# Minibinder variants against ApaG

The target is the bacterial protein ApaG.

Target sequence: MSDITTAGIRIGATAYYLQEESDPDQPRHVFGYTIVIVNNGDEPAQLISRHWVIVDGNGAREEVQGPGVVGQTPRLKPGEAFKYQSFCPLRTTWGTMEGTYQMRRDDGSIFDVKIDRFYLRREQRVD

Starting minibinder: EITVKVDDDGNEIIYVKFDGGYAIIKIVVTTDDDGKRTVEVTVTIKPTSDDVDPFFESLKELLI

Structure prediction before any mutation:
């Protein structure tokens, strides 16, 4: 998991393996991840875009960039939160994700918030 | 292709079609006593064929 704050915007990330969506024989290892975004600052901020850097266990690097997150461009007033989950397929049993969100203030100024690196890892089931 | 519906609790449900499947995006908004909103988005993916590689390539632009 990871947790970092940039300009009052807190980004928390956790990841988990999705056995039912995965097929090791391909190989395909699908990881779910949950992002929690909290505006602990004193001004509103709107999420405009995302930029991911994904590295698998073989060192293969991929970048993903696009508008919003899961089709949404949330505007967070001070104290508000946005939580979403999504998916990342890898060819290996582990890798990393990290990146930035591009945010915008009401006056039109743009700033990036960091998504600190977190690990995607297939782990043994624990009962 | 996108279809938007509202469930019985008033939550927005978005269906997004991809090559080889679709995704269901559910949006739940909770407001606390101070009027502060928390939005939670959950995503369910539904591949429709055994060859899911095109489906996961289509997901990248919206969901990763």
């Amino acid at each position: 998991m990871s947790d970092i704050t940039t300009a009052g915007i807190r980004i928390g990330a956790t990841a988990y393996y999705l056995q039912e969506e995965s097929d090791p024989d391909q190989p395909r290892h699908v990881f779910g991840y949950t992002i929690v975004i909290v505006n602990n600052g004193d001004e509103p901020a709107q999420l405009i875009s995302r930029h991911w850097v994904i590295v698998d266990g073989n060192g293969a690097r991929e970048e993903v960039q696009g508008p919003g997150v899961v089709g949404q461009t949330p505007r967070l007033k001070p104290g508000e939160a946005f939580k979403y989950q999504s998916f990342c397929p890898l060819r290996t049993t582990w890798g990393t994700m990290e990146g930035t969100y591009q945010m915008r203030r009401d006056d039109g100024s743009i700033f990036d918030v960091k998504i600190d690196r977190f690990y995607l890892r297939r782990e043994q089931r624990v009962d | 292709e996108i279809t938007v519906k509202v469930d019985d609790d008033g939550n927005e449900i978005i269906y997004v079609k991809f090559d080889g499947g679709y995704a269901i995006i559910k949006i739940v908004v909770t407001t606390d006593d101070d009027g502060k909103r928390t939005v939670e988005v959950t995503v369910t993916i539904k591949p429709t064929s055994d060859d899911v590689d095109p489906f996961f390539e289509s997901l990248k632009e919206l969901l990763i």

All structures and shifts in binding described here are computed predictions, not measurements.

## 1. Positions 38, 63 and 64

This variant has valine in place of Thr38, histidine in place of Leu63 and asparagine in place of Ile64. On the target, Thr38 touches Ala81, Leu63 meets Val70 and Ser86, and Ile64 meets Val64 and Arg50. The variant is predicted to fall far short of the starting design, which remains the running best.

The binder shifts: His63 moves among the target's Tyr33, Ile54, Val64, Cys88 and Met97, while Asn64 hydrogen-bonds to Arg50. A polar ring probably suits that largely hydrophobic patch poorly, though no change is isolated.

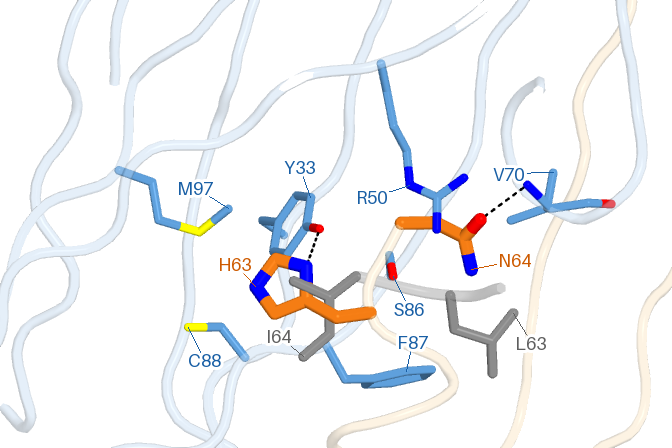
Histidine in place of Leu63 and asparagine in place of Ile64 (old side chains gray, new orange), with target residues including Tyr33, Arg50 and Val70 (blue). Here and below, any dashes link polar atoms that lie close in one sampled model; the text follows the consensus of the predictions, so the two can differ.

## 2. Position 37

The change is lysine in place of Arg37, a strand residue that forms a salt bridge with the target's Glu80. It is expected to leave affinity about the same and is not kept.

The salt bridge goes, but backbone hydrogen bonds to the target's Glu80 and Ala81 persist, suggesting that the backbone matters more here.

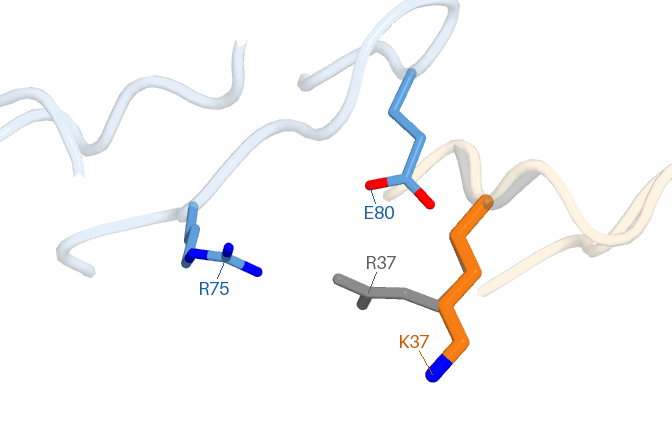
Lysine in place of Arg37, with the target's Arg75 and Glu80.

## 3. Position 43

Under evaluation is phenylalanine in place of Val43, which lies on the same strand against the target's Val70 and Phe87. The result is modelled as a far looser binder than the running best and is dropped.

Phe43 keeps those neighbours and adds packing on Gln85 and Ser86, while the binder's Glu61 loses its backbone bond to the target's Arg50. The rigid ring may be too bulky for this site.

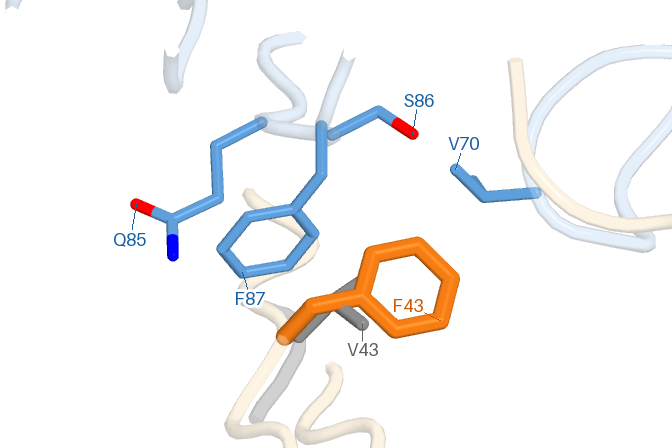
Phenylalanine in place of Val43, with the target's Val70, Gln85, Ser86 and Phe87.

## 4. Position 64

This variant has leucine in place of Ile64, the binder's terminal residue, which touches the target's Val64 and bonds through its backbone to Arg50. It is predicted to outperform the running best and takes its place.

Leu64 retains both contacts and also reaches the target's Tyr33, Ile54 and Cys88. Leucine branches farther from the backbone than isoleucine, which probably lets it settle deeper into this hydrophobic patch.

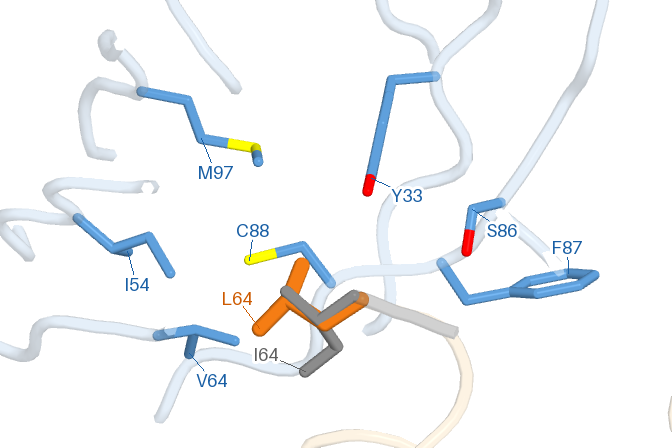
Leucine in place of Ile64, with target residues including Tyr33, Ile54, Val64 and Cys88.

## 5. Positions 9, 12 and 64

The changes are asparagine in place of Asp9, arginine in place of Glu12 and isoleucine in place of Leu64. Of the old residues, only Leu64 steadily touches the target, at the patch around Tyr33. Together they are expected to lower affinity, and none is kept.

Asn9 and Arg12 make no lasting contact either, and Ile64 gives up the target's Tyr33, Ile54 and Cys88. That lost packing is the likeliest cause, since it reverses variant 4.

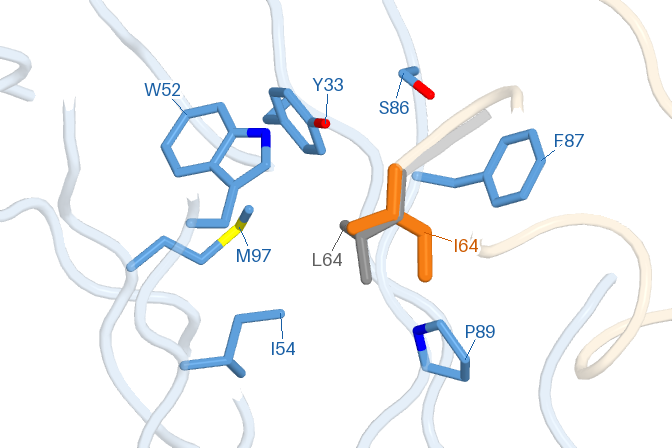
Isoleucine in place of Leu64, with target residues including Tyr33, Trp52 and Ile54.

## 6. Position 36

Here the test is tyrosine in place of Lys36, a strand residue that hydrogen-bonds to the backbone of the target's Pro78 and rests on Glu80. The variant is predicted to bind more loosely than the running best, so lysine stays.

Tyr36 only grazes those residues. Its stiff ring presumably cannot position a hydrogen-bond donor as lysine's flexible chain does.

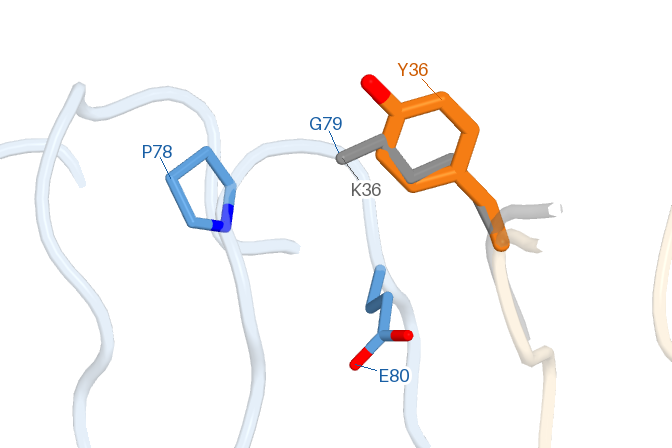
Tyrosine in place of Lys36, with the target's Pro78, Gly79 and Glu80.

## 7. Position 36

This variant puts isoleucine in place of Lys36, the partner of the target's Pro78 and Glu80. It is computed to underperform the running best and is set aside.

Ile36 still lies against Glu80, but its side chain cannot bond to Pro78. Both replacements lose that bond and a positive charge beside an acidic residue, and either loss could matter.

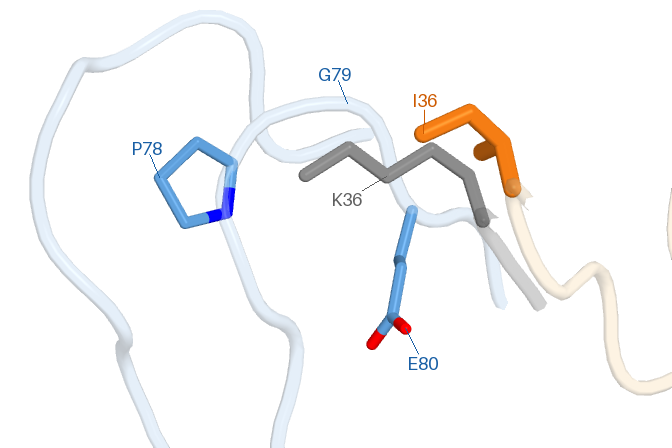
Isoleucine in place of Lys36, with the target's Pro78, Gly79 and Glu80.

## 8. Positions 37, 43 and 61

The changes are lysine in place of Arg37, methionine in place of Val43 and glutamine in place of Glu61. On the target, Arg37 pairs with Glu80, Val43 touches Gln85 and Phe87, and the backbone of Glu61, in the binder's helix, bonds to Arg50. The set is expected to leave affinity roughly intact and is not adopted.

Lys37 loses the salt bridge, Gln61 only brushes Arg50, and Met43 lies against the target's Val70, Ser86 and Phe87. Flexible methionine may fit where phenylalanine does not, although the changes could offset one another.

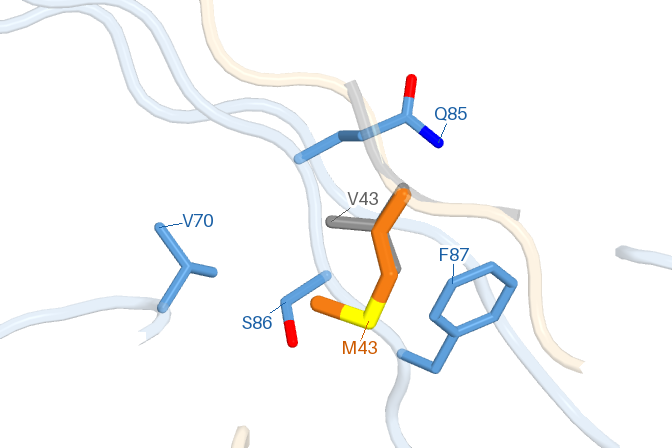
Methionine in place of Val43, with the target's Val70, Gln85, Ser86 and Phe87.

## 9. Position 43

Under evaluation is glutamine in place of Val43, which sits against the target's Gln85 and Phe87. Predicted binding is far looser than for the running best, so valine stays.

Gln43 adds hydrogen bonds to the target's Ser86 and the Gln85 backbone, while the binder's Leu63 loses touch with the target's Val70. Glutamine is close to methionine in size, so polarity is the likelier problem: the new bonds may not repay the cost of stripping water from an amide.

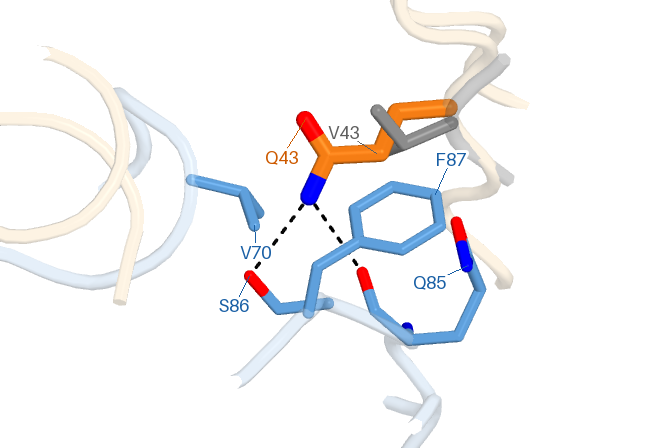
Glutamine in place of Val43, with the target's Val70, Gln85, Ser86 and Phe87.

## 10. Position 56

This variant has alanine in place of Phe56, a helix residue that covers the target's Arg28, Val30 and Pro89. It is predicted to underperform the running best and is dropped.

Ala56 makes no lasting contact. The binder's Phe55 now touches Val30, but apparently cannot make up for the broad nonpolar surface of the missing ring.

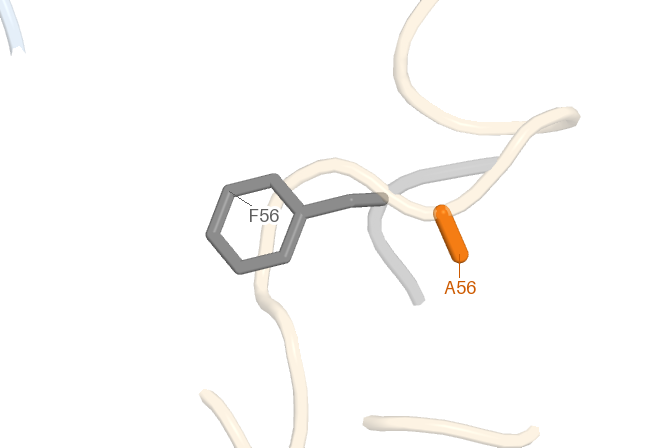
Alanine in place of Phe56, with the old binder laid onto the new pose and no target residue close enough to draw.

## 11. Position 42

The change is histidine in place of Thr42, a strand residue that only skims the target's Gln85. It is expected to leave affinity much as it is and is not carried forward.

His42 is just as loosely engaged, so this side chain probably contributes little. The salt bridge from the binder's Glu40 to the target's Lys83 also disappears, without evident cost.

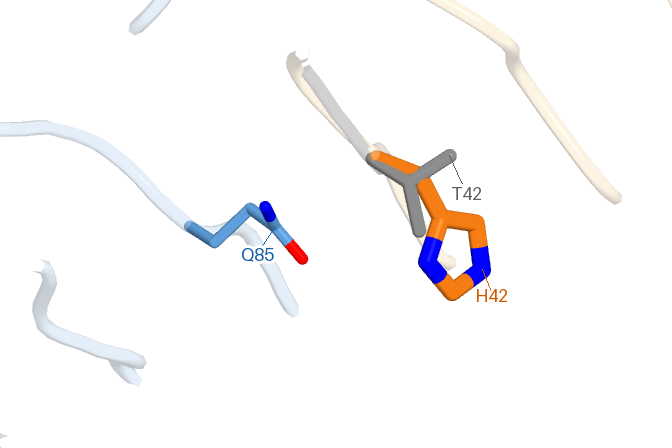
Histidine in place of Thr42, with the target's Gln85.

## 12. Position 1

Here the test is glycine in place of Glu1, at the binder's amino terminus, which has no lasting contact with the target. The variant is modelled as a tighter binder and becomes the running best.

Gly1 makes no such contact either, and the binder's Leu63 loses its packing against the target's Val70. The contacts do not explain the gain.

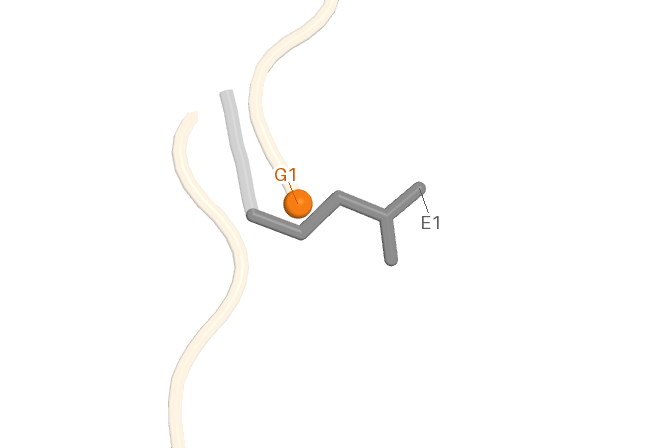
Glycine in place of Glu1, with no target residue close enough to draw.

## 13. Position 41

This variant has threonine in place of Val41, which sits against the target's Val70, Phe82 and Tyr84 while its backbone pairs with Lys83 and Gln85. It is predicted to trail the running best by a wide margin and is discarded.

Thr41 keeps the backbone pairing and gains a hydrogen bond to the target's Gln72, but loses Phe82. The two side chains have nearly the same shape, so the likely cost is a hydroxyl in a hydrophobic cluster.

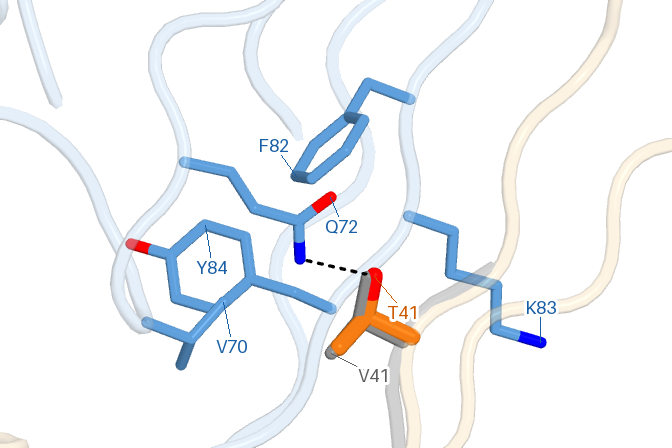
Threonine in place of Val41, with target residues including Val70, Gln72, Phe82 and Tyr84.

## 14. Position 45

The change is leucine in place of Ile45, a strand residue touching the target's Glu21 and Phe87. It is expected to leave affinity essentially intact, and isoleucine stays.

Leu45 keeps Phe87 and loses Glu21, while the binder's Asp53 gains a salt bridge to the target's Arg28. Either aliphatic side chain seems able to cover the Phe87 ring.

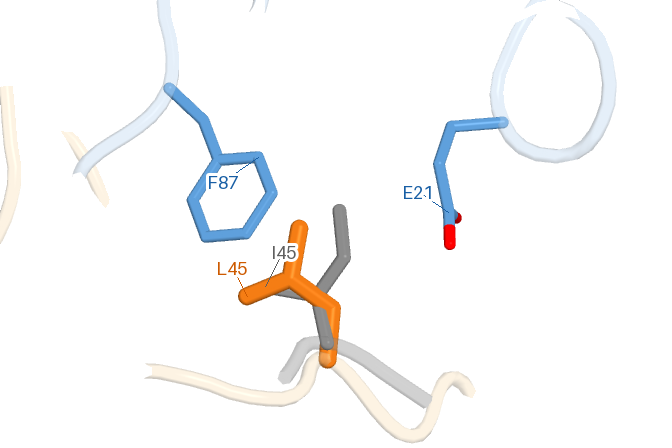
Leucine in place of Ile45, with the target's Glu21 and Phe87.

## 15. Position 63

Under evaluation is proline in place of Leu63, at the end of the helix, whose backbone bonds to the target's Ser86. The result is computed to bind far more loosely than the running best and is dropped.

Pro63 instead meets the target's Val70 and Gly71, and the binder's Leu64 loses the target's Arg50, Ile54 and Val64. Proline's constrained backbone probably distorts the helix end and pulls Leu64 partly out of its patch.

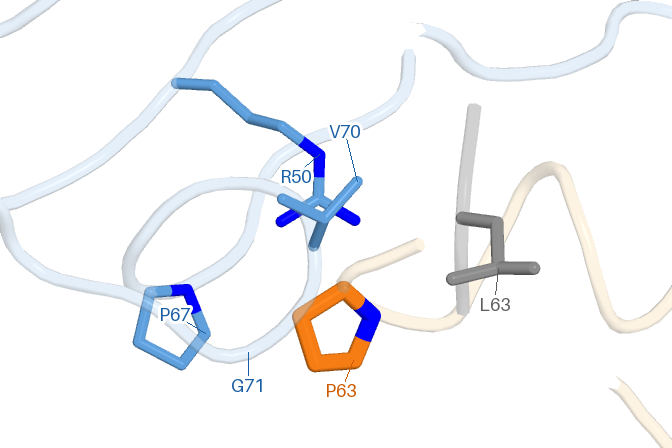
Proline in place of Leu63, with the old binder laid onto the new pose and the target's Arg50, Pro67, Val70 and Gly71.

## 16. Positions 60, 62 and 63

This variant has asparagine in place of Lys60, methionine in place of Leu62 and lysine in place of Leu63, all in the helix. On the target, Lys60 forms a salt bridge with Glu62 and touches Pro89, Leu62 grazes Arg50, and the Leu63 backbone bonds to Ser86. The variant is predicted to greatly underperform the running best and is not kept.

Asn60 hardly reaches the target, and Met62 stays peripheral. Lys63 takes over the salt bridge and meets the target's Arg50 and Val64, both of which Leu64 loses along with Ile54. Displacing Leu64 may again be costly, but the changes cannot be separated.

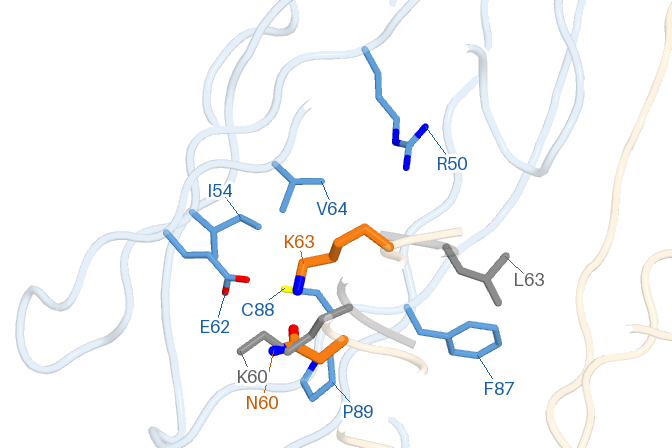
Lysine in place of Leu63 and asparagine in place of Lys60, with target residues including Arg50, Glu62, Val64 and Pro89.

## 17. Positions 39, 40 and 62

The changes are threonine in place of Val39, isoleucine in place of Glu40 and phenylalanine in place of Leu62. On the target, Val39 touches Phe82 and pairs with the backbone of Ala81 and Lys83, Glu40 forms a salt bridge with Lys83, and Leu62 brushes Arg50. The set is expected to raise affinity and becomes the running best.

Thr39 preserves valine's contacts, Ile40 gives up the salt bridge, and the Phe62 backbone bonds to Arg50. The binder's Leu63 also regains the target's Val70. A better-seated helix end may contribute, but no single change can be credited.

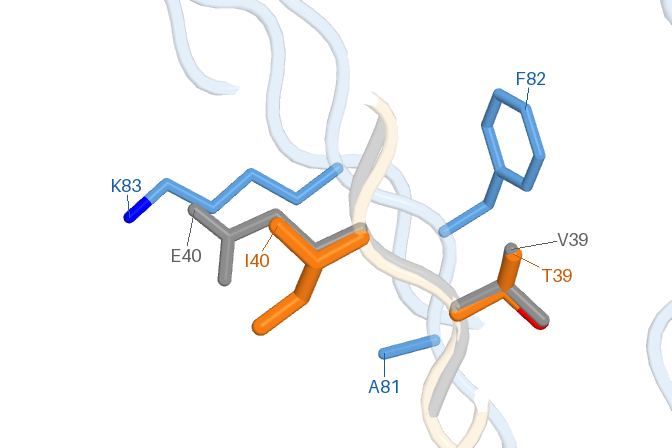
Threonine in place of Val39 and isoleucine in place of Glu40, with the target's Ala81, Phe82 and Lys83.

## Final design

Variant 17 is the overall best, carrying Gly1, Thr39, Ile40, Phe62 and Leu64. It is predicted to bind far better than the starting design, and its interface is modelled with confidence.

Final sequence: GITVKVDDDGNEIIYVKFDGGYAIIKIVVTTDDDGKRTTIVTVTIKPTSDDVDPFFESLKEFLL

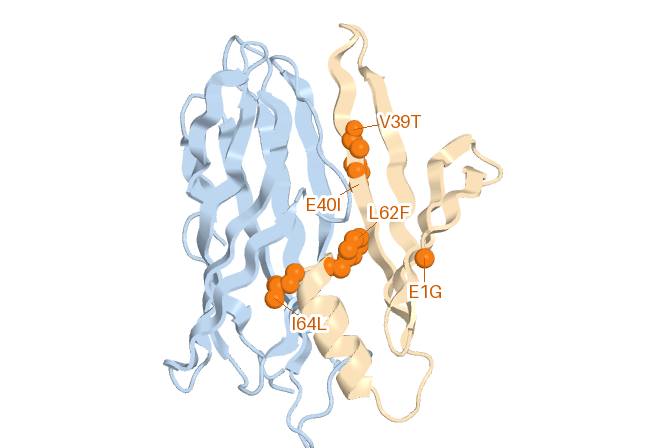
The whole final complex, with the target pale blue, the binder pale orange and side chains that differ from the start as orange spheres.

## What ApaG wants from a binder

The predictions favor a binder strand whose backbone pairs with the target's Ala81, Lys83 and Gln85, with nonpolar side chains facing Val70, Phe82, Tyr84 and Phe87. That means valine at binder position 41, valine or perhaps methionine at 43, and isoleucine or leucine at 45. Lysine is preferred at 36, where it reaches the target's Pro78 backbone, while positions 37, 39, 40 and 42 appear more tolerant.

Along the helix and its tail, the predictions favor phenylalanine at 56, keeping leucine at 63, and leucine at 64 to fill the patch formed by the target's Tyr33, Ile54, Val64 and Cys88.

They argue against polar side chains at 41 and 43, even ones that add hydrogen bonds, against a bulky ring at 43, and against trimming 56 to alanine. Proline at 63 is also disfavored, as are combinations that put a polar or charged residue there and disturb position 64.